Engineer: The site on this DUF1795 domain-containing protein from Cellvibrio mixes greasy and aromatic side chains with acids and bases. How does a minibinder cover the nonpolar parts without leaving charges buried and unpaired?

The target sequence is: MVTDILNKLRFYLAVVSQAALLLFASATQATTVHLAPGLEITLPSSLALDVIPPQDQISSPVIAGVISGEPGYFIAANKVKTWEKNSVLWKRLESEIRKRSTDGEFTLNQRGHFVTRTNDKVWFHVYHYTTAEQSHQQVYFLLKDQRTTYWITLTMVEGVDINLTIPIAKALIRRARVI

The 66-residue starting binder is: MREYRYEVRKFDDMWIVHLKFDLPRTKRKLYLVFLADENATEEEIRKALERILDYFEKKLKKRRRR

A model of the two together, with the target as the first chain:
Amino acid sequence: MVTDILNKLRFYLAVVSQAALLLFASATQATTVHLAPGLEITLPSSLALDVIPPQDQISSPVIAGVISGEPGYFIAANKVKTWEKNSVLWKRLESEIRKRSTDGEFTLNQRGHFVTRTNDKVWFHVYHYTTAEQSHQQVYFLLKDQRTTYWITLTMVEGVDINLTIPIAKALIRRARVI
Amino acid sequence: MREYRYEVRKFDDMWIVHLKFDLPRTKRKLYLVFLADENATEEEIRKALERILDYFEKKLKKRRRR
């Protein structure tokens, strides 16, 4: 009981500390990762992040966030080849979710938008749904400039609070550049 | 200890990949979602998933050595 509370508190503090370090460490040396063709993100060295390199030239690298010495969340991206307005892209994604979800049901728990440091627009949706007795919370980001669209996903290890990892993902994605 | 399940579906001009696996000895269950390039084969997707599993194994081993 006390051990459970202390572990949750340590986890909470670790996630909050990572968000705070992003805000304060913007002037530190950084590593550039090409998450998708034409999309790069500059990672601050002060965060506990690993880059899982691609298996080959077809797969993209994955950013893994480390919380309390263990992998806790993952960020990955892919380029959308054909420009399409967001409402169509969200409807297509929701169609896929309905095909997988129990009874075709899902909940859109949150949506928002922000801009990157280079003024590219980002929109995100947070979905909750179940499949085959498993609960899912998934965050999808759409990053757009005038000609290019990227999907970015944030996935969490079971037990990681999505409301703590979303600010970290937003801070990382704000560092993205379309090249 | 590579007990995992995955599902691949076409999504726009890419693949959406759902990975489910149990972490060894911890009984924690993981659900991860990844996107893959449209030209990726199922074998290439599976190899990429195994790199992610390798990453978890390395991270967990380093913790136990301490």
């Amino acid at each position: 009981m006390v051990t459970d509370i202390l572990n949750k508190l340590r986890f909470y503090l670790a996630v909050v500390s990572q968000a705070a370090l992003l805000l304060f460490a913007s002037a530190t040396q950084a590593t550039t990762v090409h998450l998708a063709p034409g999309l790069e993100i500059t990672l601050p060295s002060s965060l506990a992040l690993d880059v899982i390199p691609p298996q080959d030239q077809i797969s993209s690298p994955v950013i893994a966030g480390v919380i309390s010495g263990e992998p806790g969340y993952f960020i990955a991206a892919n380029k959308v080849k054909t420009w399409e307005k967001n409402s169509v892209l969200w409807k297509r994604l929701e169609s896929e979710i309905r095909k997988r979800s129990t009874d075709g049901e899902f909940t859109l728990n949150q949506r928002g938008h922000f801009v990157t440091r280079t003024n590219d627009k980002v929109w995100f949706h947070v979905y909750h749904y179940t499949t085959a007795e498993q609960s899912h919370q998934q965050v999808y980001f759409l990053l757009k400039d005038q000609r290019t669209t990227y999907w970015i996903t944030l996935t969490m290890v079971e037990g990681v609070d999505i409301n703590l990892t979303i600010p970290i993902a937003k801070a990382l994605i704000r560092r993205a550049r379309v090249i | 200890m590579r007990e995992y399940r995955y599902e691949v579906r076409k999504f726009d001009d890419m693949w959406i990949v759902h990975l489910k696996f149990d972490l060894p000895r911890t009984k924690r269950k993981l659900y991860l979602v990844f996107l893959a390039d449209e030209n990726a084969t199922e074998e290439e997707i599976r190899k990429a998933l195994e790199r992610i599993l390798d990453y978890f194994e390395k991270k967990l081993k380093k913790r136990r050595r301490r």

Analyst: Each swap tests that balance. Every structure and binding effect here is a computed, presumably reasonable guess, and none is a measurement.

Engineer: What comes of p.Met14Leu, on the binder's second strand?

Analyst: A predicted gain, so it becomes the working design. The starting binder has no reliable placement on the target, whereas this one settles with Leu14 against target Asn78 and Trp151. Leucine is less flexible than methionine and may sit more steadily beside the tryptophan ring.

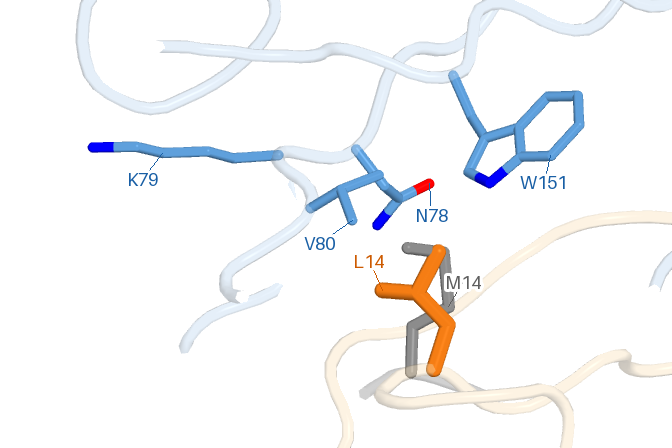
The p.Met14Leu swap by target Asn78 and Trp151, with the old side chain gray, the new one orange and target residues blue. Dashes in these pictures mark polar contacts in a single prediction; some don't hold up in repeat predictions, and the text doesn't count them.

Engineer: And p.Phe11Glu + p.Val33Ala, on the first and third strands?

Analyst: A large predicted loss, and the pair is dropped. Binder Phe11 lies against target Arg92, Leu93 and Trp151, while binder Val33 touches target Gln138 and makes a backbone hydrogen bond to Thr155. With the swaps, the binder cannot be placed reliably. Both remove nonpolar bulk, a plausible cause, but neither can be blamed alone.

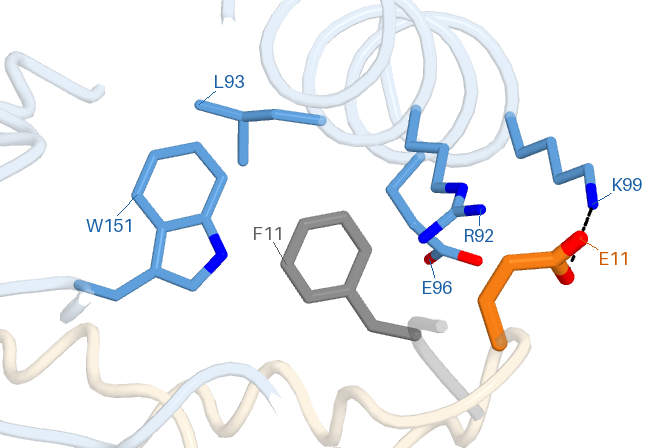
The p.Phe11Glu swap by target Arg92, Leu93 and Trp151.

Engineer: What about p.Arg51Glu, in the binder's helix?

Analyst: That is predicted to be damaging, so arginine stays. Binder Arg51 touches target Pro53 and Gln55 and hydrogen-bonds to the proline's backbone. Glutamate contacts only Gln55, to which it hydrogen-bonds, and packing on target Phe74, Trp151 and Thr153 thins elsewhere. An acid may be unwelcome along a target stretch carrying Asp50 and Asp56.

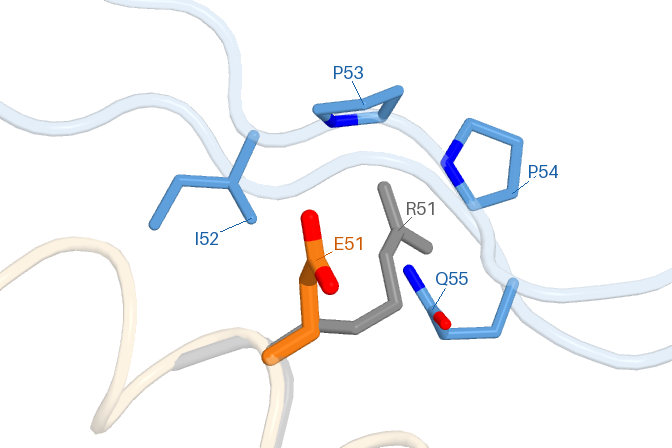
The p.Arg51Glu swap by target Pro53 and Gln55.

Engineer: How does p.Ile16Phe fare on the second strand?

Analyst: It gives a predicted loss and is set aside. Binder Ile16 only grazes target Glu96, while phenylalanine reaches Leu93, Glu96, Arg100 and Tyr140. However, binder Lys20 loses its salt bridge to target Glu133, so the ring may win its contacts by displacing its neighbours.

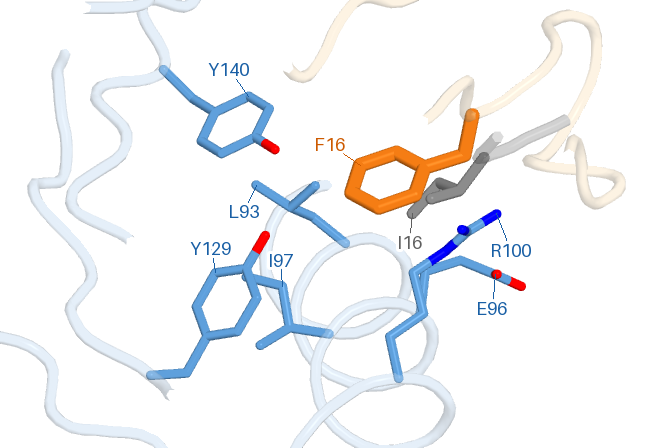
The p.Ile16Phe swap by target Leu93, Glu96, Arg100 and Tyr140.

Engineer: And p.Leu60Phe, in the helix?

Analyst: The round ends in a predicted loss, leaving leucine in place. Binder Leu60 rests against target Glu70, but with phenylalanine no dependable binding arrangement emerges. The ring may be the wrong shape for this spot.

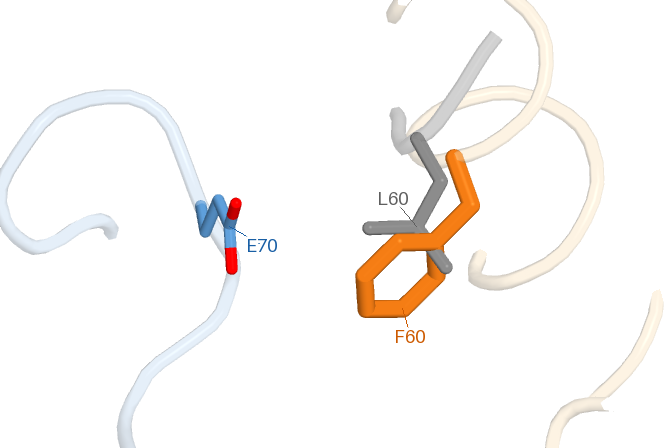
The p.Leu60Phe swap by target Glu70.

Engineer: What happens with p.Tyr55Trp + p.Arg63His, both in the helix?

Analyst: Together they are predicted to be advantageous and enter the working design. Binder Trp55 keeps tyrosine's hydrogen bond to target Asp50 and its packing on Ile52, Ala64, Pro71 and Phe74, adding Gly65 and Val66. Binder His63 replaces a salt bridge to target Glu70 with a hydrogen bond, gives up one to the Ser68 backbone and touches Gly69. Tryptophan's broader ring plausibly covers this nonpolar patch better, though the swaps are not tested separately.

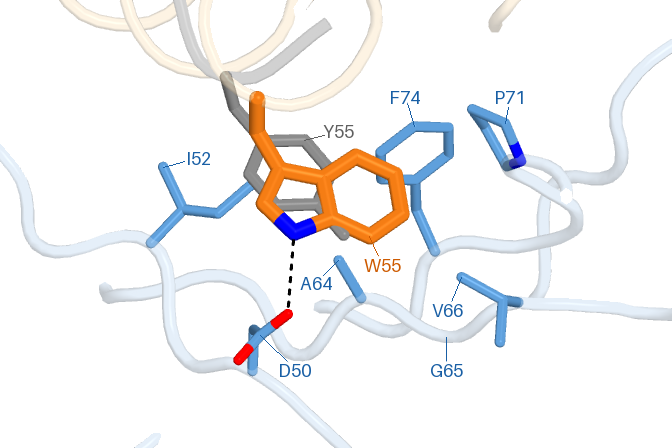
The p.Tyr55Trp swap by target Asp50, Ile52, Val66, Pro71 and Phe74.

Engineer: And p.Arg5Leu + p.Glu7Gln, on the first strand?

Analyst: A predicted loss, so neither is kept. Binder position 5 has no lasting target contact with either side chain in this round. Binder Glu7 forms a salt bridge with target Arg100, which glutamine reduces to a hydrogen bond. Losing that charge pair is a likely cost, although Leu5 may contribute.

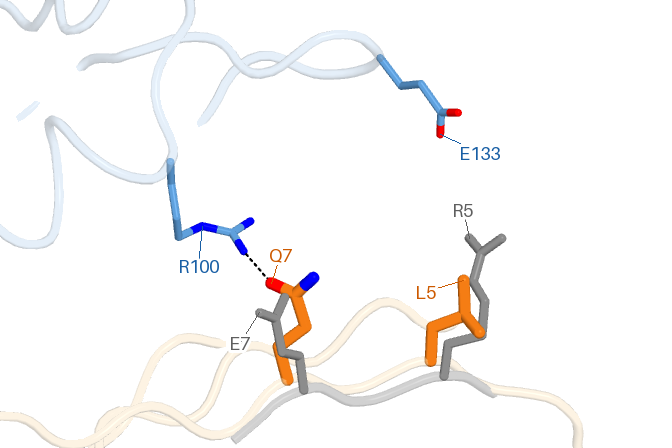
The p.Arg5Leu + p.Glu7Gln swaps by target Arg100 and Glu133.

Engineer: What does p.Leu60Ile do in the helix?

Analyst: It is predicted to be damaging and is discarded. Binder Leu60 now lies against target Pro71, and so does isoleucine, while binder Glu44 loses touch with target Ile58. The local contacts do not explain the result, though isoleucine's branching near the backbone generally suits helices less well.

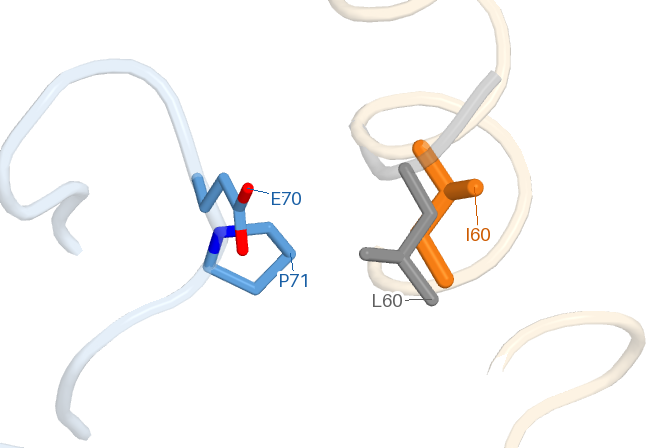
The p.Leu60Ile swap by target Glu70 and Pro71.

Engineer: How about p.Ile52Met + p.Phe56Leu, also in the binder's helix?

Analyst: The pair brings a predicted loss and is not carried forward. Binder position 52 still meets target Phe74, and position 56 still meets target Pro71 and Val157. Elsewhere, binder His63 loses its hydrogen bond to target Glu70, and binder Phe11 and Phe34 lose some packing. The new shapes may shift the overall fit.

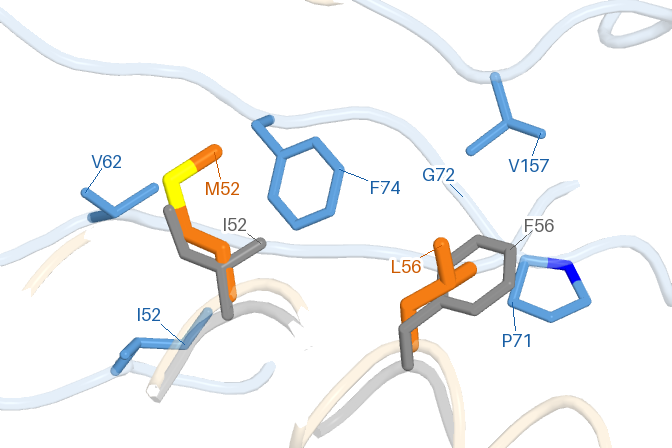
The p.Ile52Met + p.Phe56Leu swaps by target Pro71, Phe74 and Val157.

Engineer: And p.Leu35Phe, on the third strand?

Analyst: A predicted gain, which joins the working design. Binder Phe35 retains leucine's contacts with target Trp151 and Thr153, adds Tyr140 and makes a backbone hydrogen bond to Asn78. Binder Lys29 also pairs its backbone with that of target Glu158, although binder Asp37 loses its hydrogen bond to target Asn78. The ring seems to suit its aromatic neighbours and may seat the whole strand better.

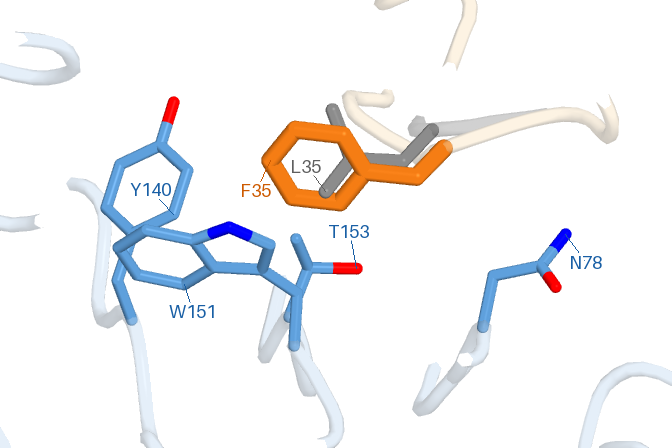
The p.Leu35Phe swap by target Asn78, Tyr140, Trp151 and Thr153.

Engineer: What follows from p.Arg9Tyr + p.Glu44Arg, on the first strand and the helix?

Analyst: They are predicted to be severely damaging, and both are dropped. Binder Arg9 forms a salt bridge with target Glu96, despite nearby Lys99, and binder Glu44 sits close to target Asp56. Arginine at 44 looks attractive on charge alone, yet the variant finds no trustworthy placement. Removing the Arg9 bridge may matter, but either swap could be responsible.

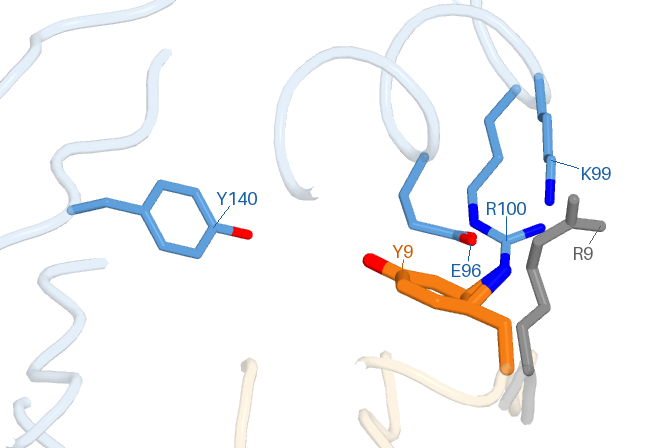
The p.Arg9Tyr swap by target Glu96 and Lys99.

Engineer: And p.Lys20Asp, on the second strand?

Analyst: This is a predicted loss, so lysine remains. Binder Lys20 here just brushes target Gln134, whereas aspartate forms a salt bridge with target Arg100. Meanwhile, the backbone hydrogen bond to target Thr155 moves from binder Val33 to Tyr31, and binder Phe35 leaves target Tyr140. The new charge pair may pull the third strand out of its better position.

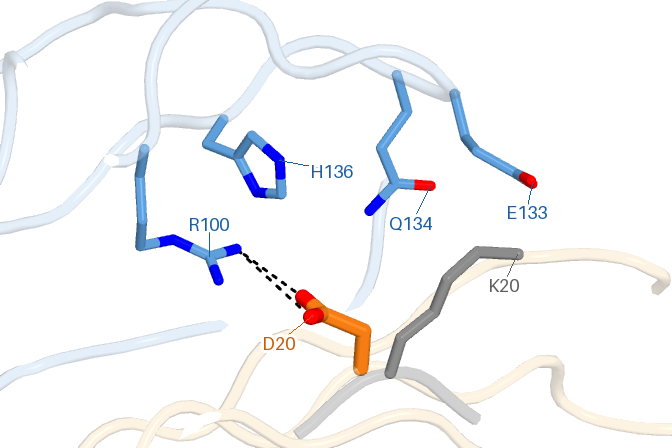
The p.Lys20Asp swap by target Arg100, Glu133 and Gln134.

Engineer: What about p.Arg51Ala + p.Leu53Ile, in the helix?

Analyst: The combination is predicted to be advantageous, and the working design takes both. Binder Ala51 still touches target Gln55 but lacks arginine's hydrogen bond to Pro53. Binder position 53 makes no persistent target contact either way, and binder Glu44 regains target Ile58. These contacts explain little, but the Pro53 bond looks dispensable, which fits charge being glutamate's problem at 51.

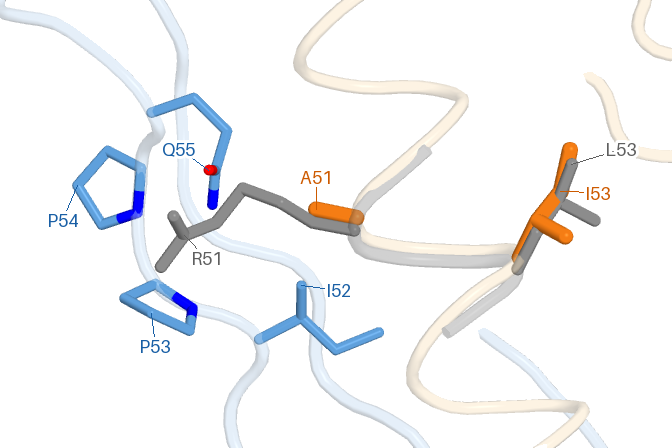
The p.Arg51Ala + p.Leu53Ile swaps by target Pro53 and Gln55.

Engineer: How does p.Ile16Phe fare on this working design?

Analyst: Again a predicted loss, and isoleucine stays. The ring extends this second-strand position's reach from target Glu96 to Leu93 and Tyr140. But binder Asp13 loses its hydrogen bond to the target Thr82 backbone, and binder Ile52 parts from target Val62. In both backgrounds, extra bulk appears to cost contacts elsewhere.

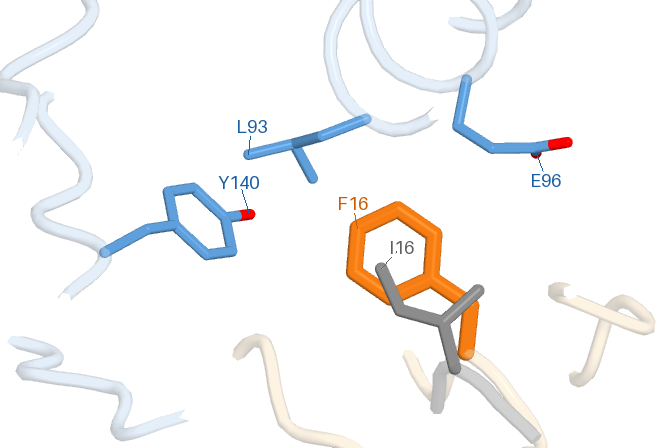
The p.Ile16Phe swap by target Leu93, Glu96 and Tyr140.

Engineer: And p.Glu38Asp, in the loop after the third strand?

Analyst: It is predicted to be tolerated, with essentially no change, so Glu38 is retained. Either acid forms a salt bridge with target Lys81, suggesting that side-chain length matters little here.

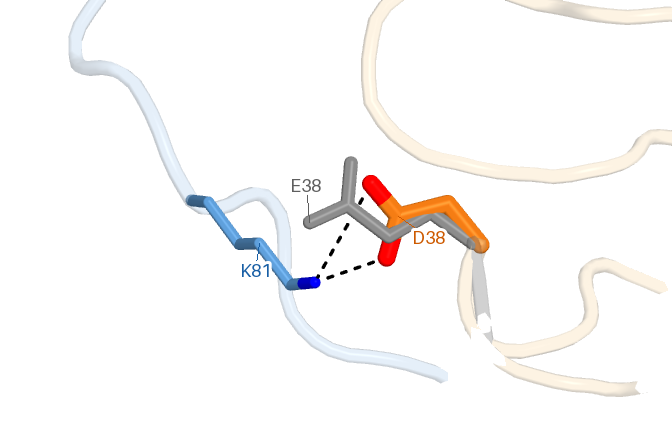
The p.Glu38Asp swap by target Lys81.

Engineer: Which design comes out best?

Analyst: The one carrying p.Met14Leu + p.Leu35Phe + p.Arg51Ala + p.Leu53Ile + p.Tyr55Trp + p.Arg63His. It shows a large predicted gain over the start and a confidently modelled interface.

Its sequence is: MREYRYEVRKFDDLWIVHLKFDLPRTKRKLYLVFFADENATEEEIRKALEAIIDWFEKKLKKHRRR

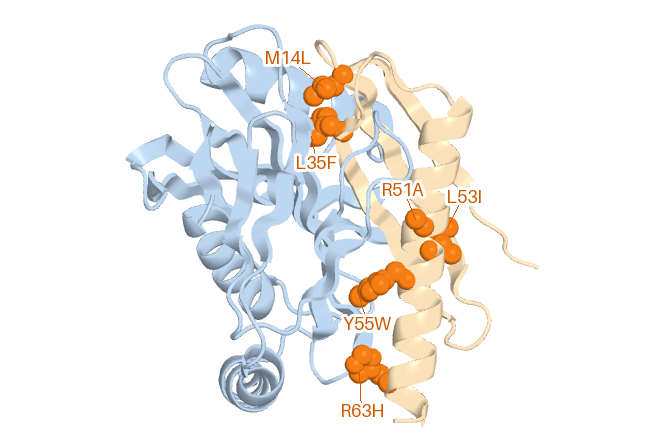
The whole final complex, with the target pale blue, the binder pale orange and side chains that differ from the start as orange spheres.

Engineer: So what does this target want from a binder?

Analyst: The predictions favor nonpolar cover in two regions. On the binder's strands, aromatic Phe11 and Phe35 and aliphatic Leu14 gather around target Trp151 and Asn78, while binder Val33 makes backbone hydrogen bonds to target Thr153 and Thr155. On the binder's helix, a broad ring at 55, with Ile52, Phe56 and Leu60, covers the patch around target Pro71 and Phe74.

Around these, they favor matched charges: binder Glu7 with target Arg100, binder Arg9 with target Glu96, binder Lys20 with target Glu133, and either acid at binder position 38 with target Lys81.

On the binder, they disfavor phenylalanine at 16, phenylalanine or isoleucine at 60, and acids at 20 or 51. The preferences at 7, 9, 11, 33, 52, 55 and 56 are less certain because they rest on paired swaps. Above all, the predictions favor side chains that fit without unseating the rest of the interface.